A binder for this site on a SET domain-containing protein from Pseudomonadota faces a problem of mixed chemistry. Nonpolar side chains lie among charged groups and exposed backbone, so covering the former risks taking water from the latter without supplying new partners. All structures and binding effects described here come from computation, and none has been measured.

Target sequence: MTIQSPSVYIKDTGTTKGRGAYASRPHAKGETVEACPVVLFTGSYTSIPEEVRKLLFNWGVLAHTTSGHCLALGYGSMYNHENPANMRYEADVELRLLRFVAIRDIAADEELTVNYNAVGGGHVSERDTWFTGQGVEPYAAESDA

Starting minibinder, 70 residues: MTVKELIQEVLNNHPELGLKVTDEDMDALVELFEEVKKIAGFTEYDDEDFKDYIYMLLDKAADMARAEQQ

Structure prediction before any mutation:
Amino acid sequence: MTIQSPSVYIKDTGTTKGRGAYASRPHAKGETVEACPVVLFTGSYTSIPEEVRKLLFNWGVLAHTTSGHCLALGYGSMYNHENPANMRYEADVELRLLRFVAIRDIAADEELTVNYNAVGGGHVSERDTWFTGQGVEPYAAESDA
Amino acid sequence: MTVKELIQEVLNNHPELGLKVTDEDMDALVELFEEVKKIAGFTEYDDEDFKDYIYMLLDKAADMARAEQQ
């Protein structure tokens, strides 16, 4: 296994997002920022608290295989939402990894983000049910109030 | 310490997380973090690091849940 420690650090964003993951060095467009081993969860998924289930990625969709969810290790579950984001993610089924890939040049000390609105994370969403693309704000509860 | 004990310690030390963890939820969390421990390679000598990782994940889950519920 050739997984390397990523050039990522955790810092308080100073926003209601809480902590975020930041680049410790520049990353070029197309660069793999982190390759995360995954824990595949096929057992008692529905007994996991709903709040914790939100950390899981849809491995079945990502891997184009049987249904299932995964927890991305390393910093893979720490990347906050942004629309547009600066990373996408994809499954490496053979190595059981989730790769986070820069979709534009990323400067050192820039926050590393994915778009939570769609599996794969790299698209601009028309509807932002998590955070806005102009300023990073927490996803508001859907109370329709 | 066992995985259950580490999870419980994180929850006890961080009531601000506001997570509602029943006994059934705890059993599922133990199963999940046992797999995390195995795959990430945490050992009995890494309990503080593992506990920090558990906290980081649960803190993130709580933030996401609050954002979604508002």

The starting design is the first incumbent. Its second helix lies against target Val39, Phe41, Pro49, Val52 and Leu73. Its third covers target Leu55 and Met78 and forms salt bridges to target Arg19 and Lys54.

## Candidate 1: position 63

With p.Asp63Gln, in helix 3, the modelled interaction gets stronger. The aspartate only grazes target Lys17 and Gly18, whereas glutamine rests against Lys17 and hydrogen-bonds to the target backbone at Lys17 and Arg19. Its longer reach and amide donor probably explain the gain. This candidate becomes the incumbent.

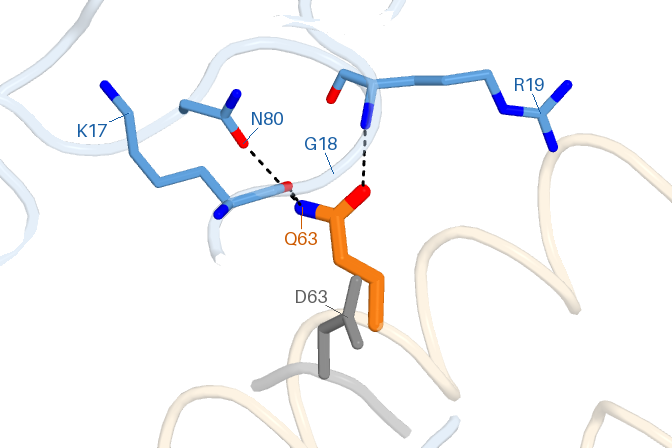
The p.Asp63Gln site, with the old side chain gray, the new one orange, and target Lys17, Gly18, Arg19 and Asn80 blue. The close-ups each come from a single predicted structure, whose polar contacts are dashed; the discussion ignores those that don't recur across predictions.

## Candidate 2: position 57

The helix 3 mutation p.Leu57Met weakens the modelled interaction. Methionine keeps leucine's contact with target Leu55 and adds Ser77 and Met78, but binder Tyr53 loses its hydrogen bond to the backbone of target Gly74. That loss, or the cost of ordering a flexible chain, may outweigh the added packing.

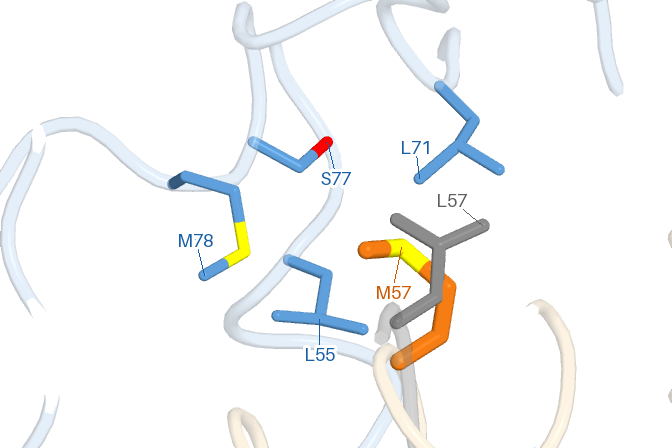
The p.Leu57Met site beside target Leu55, Leu71, Ser77 and Met78.

## Candidate 3: position 57

For p.Leu57His, the modelled interaction is weaker. Histidine touches target Leu71 as well as Leu55, but its polar ring plausibly suits these nonpolar neighbours less well than leucine does.

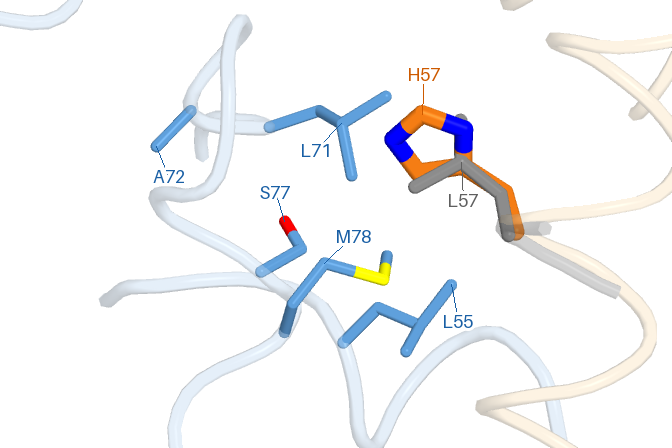
The p.Leu57His site among target Leu55, Leu71, Ser77 and Met78.

## Candidate 4: positions 59 and 63

Combining p.Asp59Gln + p.Gln63Tyr in helix 3 gives a weaker modelled interaction. At position 59, a salt bridge to target Arg19 becomes a hydrogen bond. Tyr63 lies against target Thr16, Lys17 and Phe131 but gives up glutamine's backbone hydrogen bonds. Either sacrifice could be responsible.

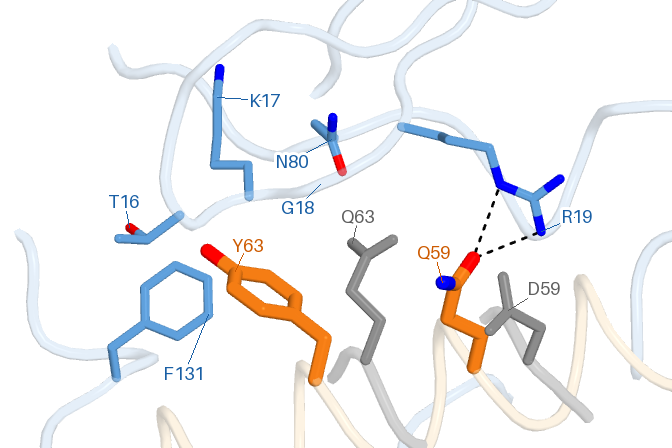
Mutations p.Asp59Gln + p.Gln63Tyr near target Thr16, Lys17, Arg19 and Phe131.

## Candidate 5: positions 39 and 46

After p.Ile39Val + p.Asp46Thr, the modelled interaction weakens. In helix 2, valine meets target Val39 and Leu73 just as isoleucine does, and loop position 46 has no lasting target contact in either form. The contacts leave the decline unexplained.

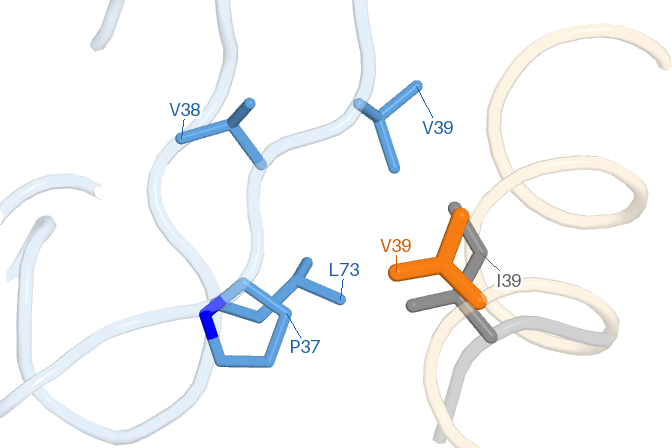
Binder mutation p.Ile39Val facing target Pro37, Val38, Val39 and Leu73.

## Candidate 6: positions 35 and 57

The pair p.Glu35Leu + p.Leu57Phe makes the modelled interaction much weaker. In the incumbent, Glu35 of helix 2 touches target Val39 and Leu57 touches target Leu55; the candidate cannot be placed reliably. Crowding by the phenyl ring is possible, but neither mutation is tested alone.

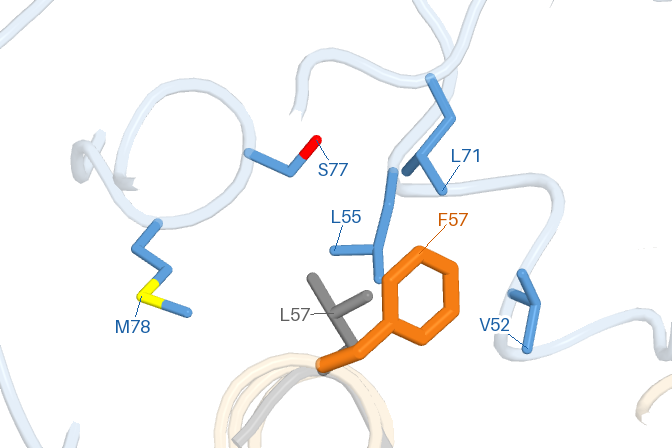
The p.Leu57Phe site with target Val52, Leu55, Leu71 and Met78.

## Candidate 7: position 32

On its own, p.Leu32His greatly weakens the modelled interaction. This helix 2 leucine sits against target Val39 and Leu71, and with histidine no dependable binding geometry emerges. Burying polar ring nitrogens against hydrocarbon is a likely penalty.

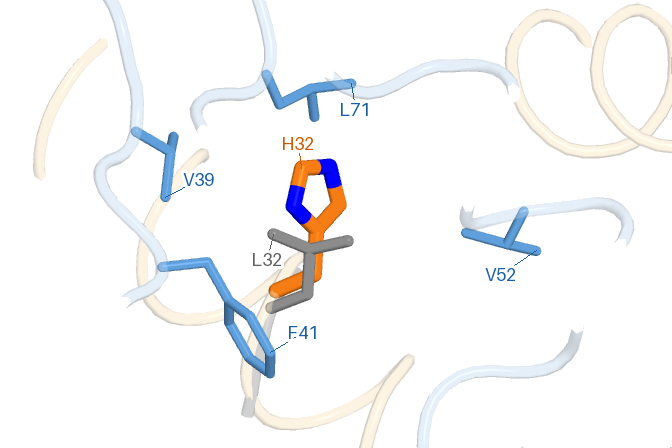
The p.Leu32His variant laid onto the incumbent's pose, with target Val39, Phe41, Val52 and Leu71.

## Candidate 8: position 42

In a binder loop, p.Phe42Gln leaves the modelled interaction weaker. Phenylalanine has no persistent target contact, and glutamine merely brushes target Met1. The interface offers little explanation; the ring may instead support the binder's own fold.

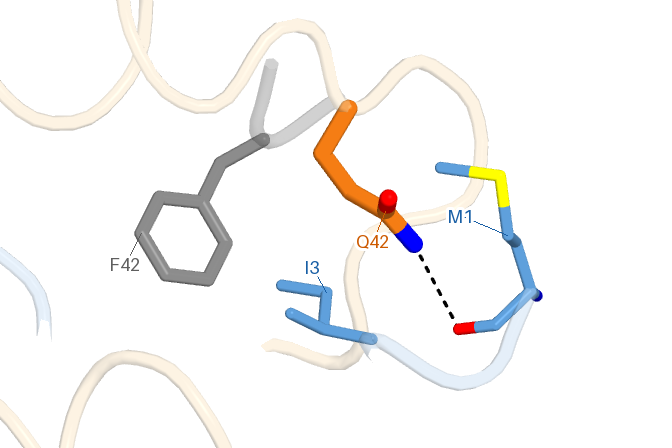
The p.Phe42Gln site near target Met1 and Ile3.

## Candidate 9: positions 42 and 46

With p.Phe42Lys + p.Asp46His, the modelled interaction gets weaker. Neither loop position engages the target steadily, before or after, so any cause is presumably indirect.

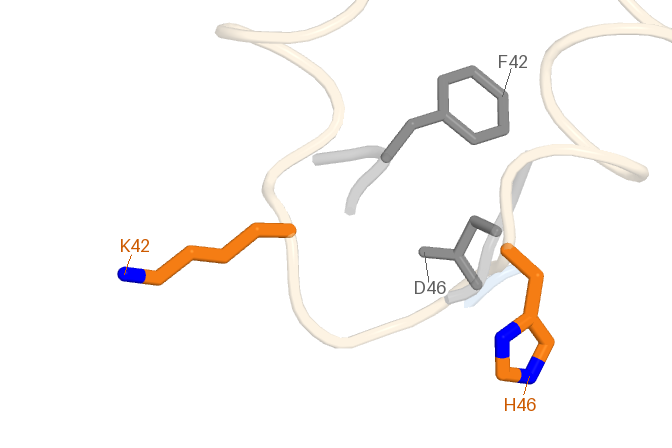
Mutations p.Phe42Lys + p.Asp46His, with the old binder laid onto the new pose and no target residue near enough to draw.

## Candidate 10: positions 39 and 41

Introducing p.Ile39Leu + p.Gly41Leu sharply weakens the modelled interaction. Binder residue 39 still meets target Val39 and Leu73, and binder residue 41 still lacks a stable partner, so contacts do not account for the drop. The loop may need a backbone conformation that glycine adopts more easily.

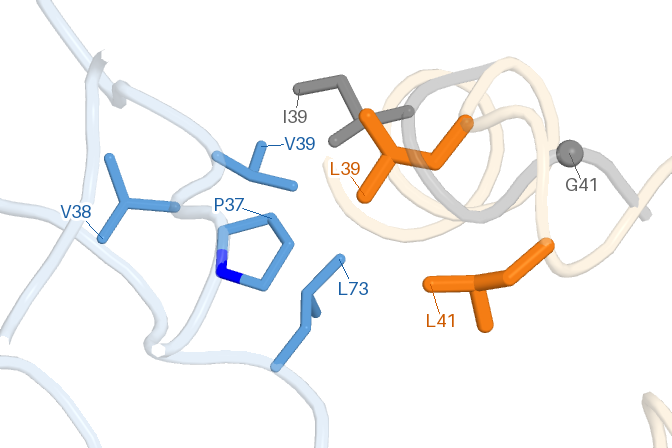
Mutations p.Ile39Leu + p.Gly41Leu with target Pro37, Val38, Val39 and Leu73.

## Candidate 11: positions 40 and 55

Under p.Ala40Tyr + p.Tyr55Phe, the modelled interaction is essentially unchanged. In helix 2, Tyr40 improves on alanine's faint contact with target Leu73 and hydrogen-bonds to the backbone of target Gly74. In helix 3, Phe55 loses a marginal contact with target Arg19. Binder Ile39 and Leu57 also part from target Val39 and Leu55, respectively, so gains and losses may cancel. The incumbent stays.

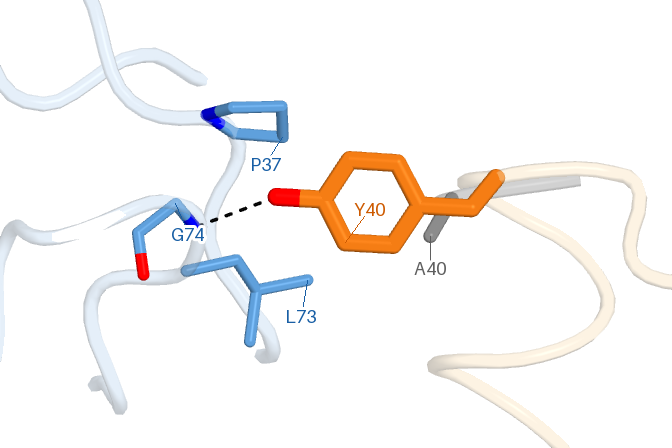
The p.Ala40Tyr site beside target Pro37, Leu73 and Gly74.

## Candidate 12: positions 60 and 61

The adjacent mutations p.Lys60His + p.Ala61Pro yield a far weaker modelled interaction. Histidine still touches target Leu55 and Met78 but lacks lysine's hydrogen bonds to target Asn80 and the Arg19 backbone. Proline keeps alanine's contacts with target Glu51 and Leu55 yet, having no backbone NH, may distort helix 3. Both could contribute.

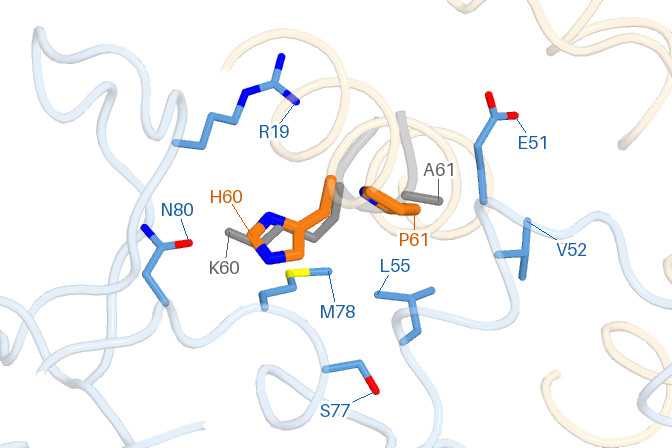
Mutations p.Lys60His + p.Ala61Pro with target Arg19, Glu51, Leu55, Met78 and Asn80.

## Candidate 13: position 57

With p.Leu57Trp, the modelled interaction becomes much weaker. Leucine fits against target Leu55, whereas the tryptophan variant has no trustworthy placement. The indole is probably too large, and the other replacements here suggest that shape and polarity matter too.

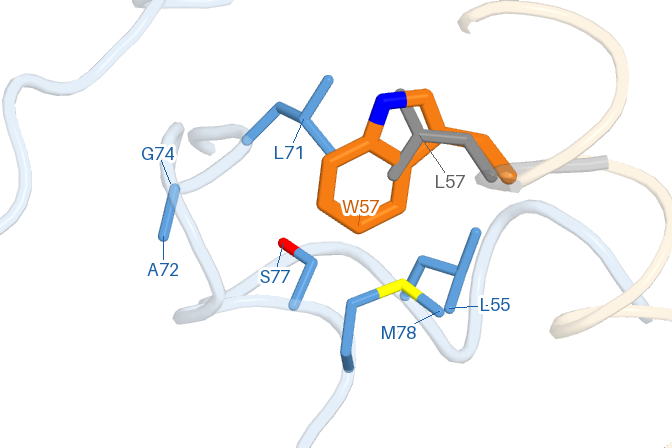
The p.Leu57Trp site among target Leu55, Leu71, Gly74 and Met78.

## Candidate 14: positions 56 and 58

In helix 3, p.Met56Glu + p.Leu58Thr weakens the modelled interaction. Glu56 gains a salt bridge to target Arg19 and stays against Met78, but loses methionine's contact with target Tyr75. Thr58 drops a glancing contact with target Val52. The new charge pair may not repay the lost nonpolar surface or threonine's poorer fit to a helix.

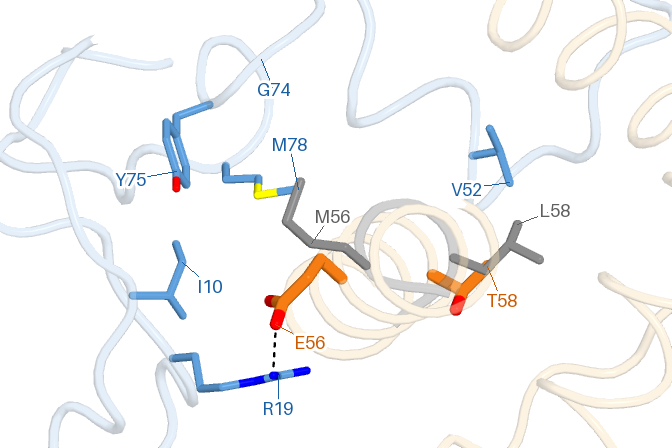
Mutations p.Met56Glu + p.Leu58Thr with target Arg19, Val52, Tyr75 and Met78.

## Candidate 15: positions 46 and 63

For p.Asp46Asn + p.Gln63Asp, the result is a weaker modelled interaction. Loop position 46 remains unengaged, while restoring Asp63 removes the hydrogen bonds to the target backbone at Lys17 and Arg19. Candidate 1 isolates the opposite change, making this reversal the likely cause.

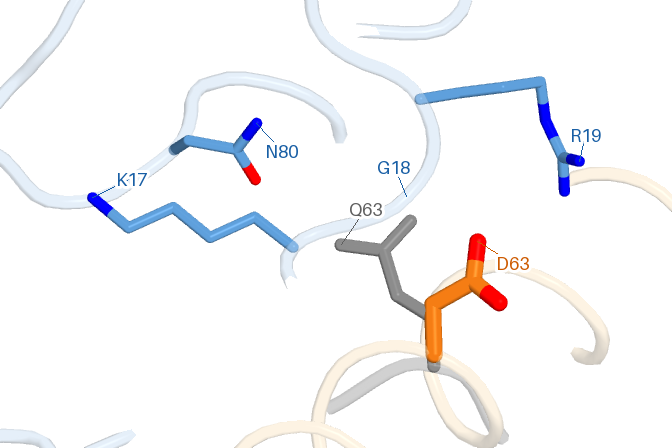
The p.Gln63Asp site beside target Lys17, Gly18, Arg19 and Asn80.

## Candidate 16: positions 35 and 39

Together, p.Glu35Asp + p.Ile39Gln strengthen the modelled interaction. Binder residue 35 moves from target Val39 to Phe41 and Thr42, hydrogen-bonding to both backbone and side chain of the threonine. Gln39 leaves target Leu73, keeps Val39 and hydrogen-bonds to the backbone of target Leu40.

Helix 2 thus appears to profit from pairing with polar groups along a target strand and the loop after it, even though binder Tyr53 loses its bond to target Gly74. The two contributions cannot be separated, and both mutations join Gln63 in the new incumbent.

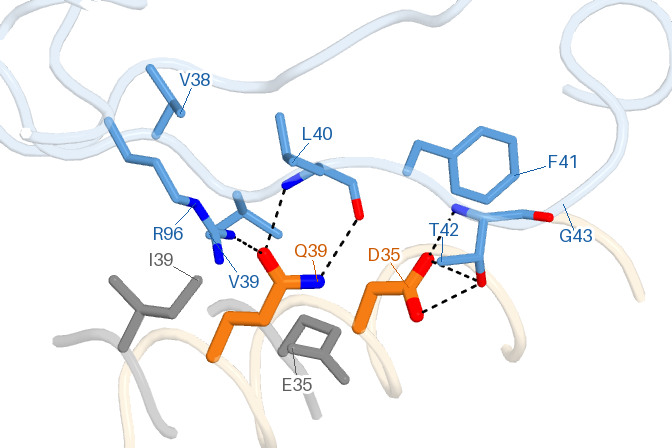
Mutations p.Glu35Asp + p.Ile39Gln with target Val39, Leu40, Phe41, Thr42 and Arg96.

## Candidate 17: positions 13 and 25

With p.Asn13Glu + p.Asp25Gln, the modelled interaction grows stronger. Position 13, in helix 1, makes no sustained target contact, and position 25, in helix 2, rests on target Pro49 either way. Elsewhere, binder Leu19 reaches target Glu51 and binder Leu32 reaches target Ile48, while binder Glu31 slips from target Phe41. Removing a negative charge near target Glu50 and Glu51 may help, though neither mutation is isolated. Both pass into the incumbent.

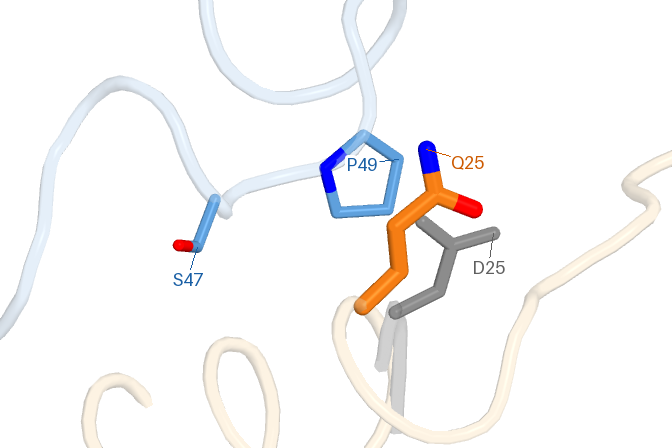
The p.Asp25Gln site beside target Ser47 and Pro49.

## Candidate 18: positions 29 and 61

The combination p.Leu29Val + p.Ala61Leu leaves the modelled interaction far weaker. In helix 2, the shorter Val29 loses target Pro49 and scarcely reaches Val52. In helix 3, Leu61 retains target Glu51 and Val52 but loses Leu55. Binder Ala28 also separates from target Ser47 and Ile48. A gap at one position and extra bulk at the other may unseat the helices.

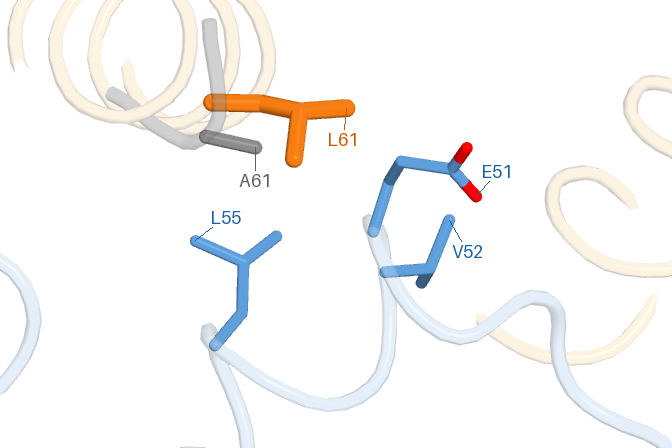
The p.Ala61Leu site against target Glu51, Val52 and Leu55.

## Candidate 19: position 31

After p.Glu31Gln, in helix 2, the modelled interaction holds about level. Glutamate skims target Phe41, Gly43 and Ser44, whereas glutamine settles on Phe41 and hydrogen-bonds to target Thr42. The new bond may do little more than replace one to water. The mutation is not kept.

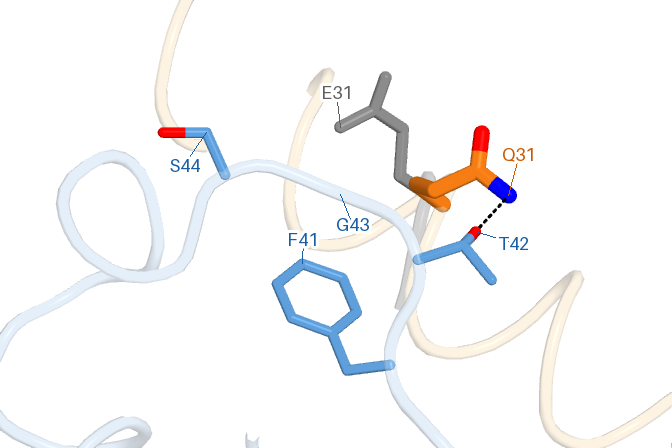
The p.Glu31Gln site with target Phe41, Thr42, Gly43 and Ser44.

## The resulting design

The best design overall is candidate 17, carrying p.Asn13Glu + p.Asp25Gln + p.Glu35Asp + p.Ile39Gln + p.Asp63Gln. Its modelled interaction is much stronger than that of the starting design, and its interface is predicted with confidence.

Final sequence: MTVKELIQEVLNEHPELGLKVTDEQMDALVELFEDVKKQAGFTEYDDEDFKDYIYMLLDKAAQMARAEQQ

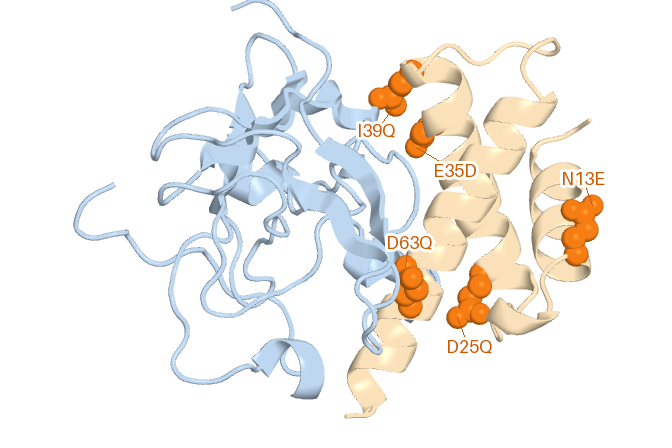
The whole final complex, with the target pale blue, the binder pale orange and side chains that differ from the start as orange spheres.

The predictions favor a closely fitted nonpolar core. Binder Leu29 covers target Pro49 and Val52, binder Leu32 meets target Phe41 and Ile48, and binder Leu57 meets target Leu55 and Leu71. The binder's small Ala28 and Ala61 and flexible Met56 and Met64 complete this surface. The evidence for leucine is most direct at positions 32 and 57.

Around that core, the predictions favor polar side chains that reach target backbone: binder Asp35 to target Thr42, Gln39 to target Leu40, and Lys60 and Gln63 to target Arg19. Binder Asp59 and Glu68 retain salt bridges to target Arg19 and Lys54, and Gln25 is favored in company with Glu13.

They disfavor histidine at binder positions 32 and 57, and methionine or large rings at 57. Paired mutations also counsel against proline in helix 3, resizing positions 29 and 61, and disturbing the binder loop around Gly41 and Phe42. Extra contacts alone do not ensure a stronger predicted interaction; the favored designs keep the core side chains and add hydrogen bonds to the backbone at its edges.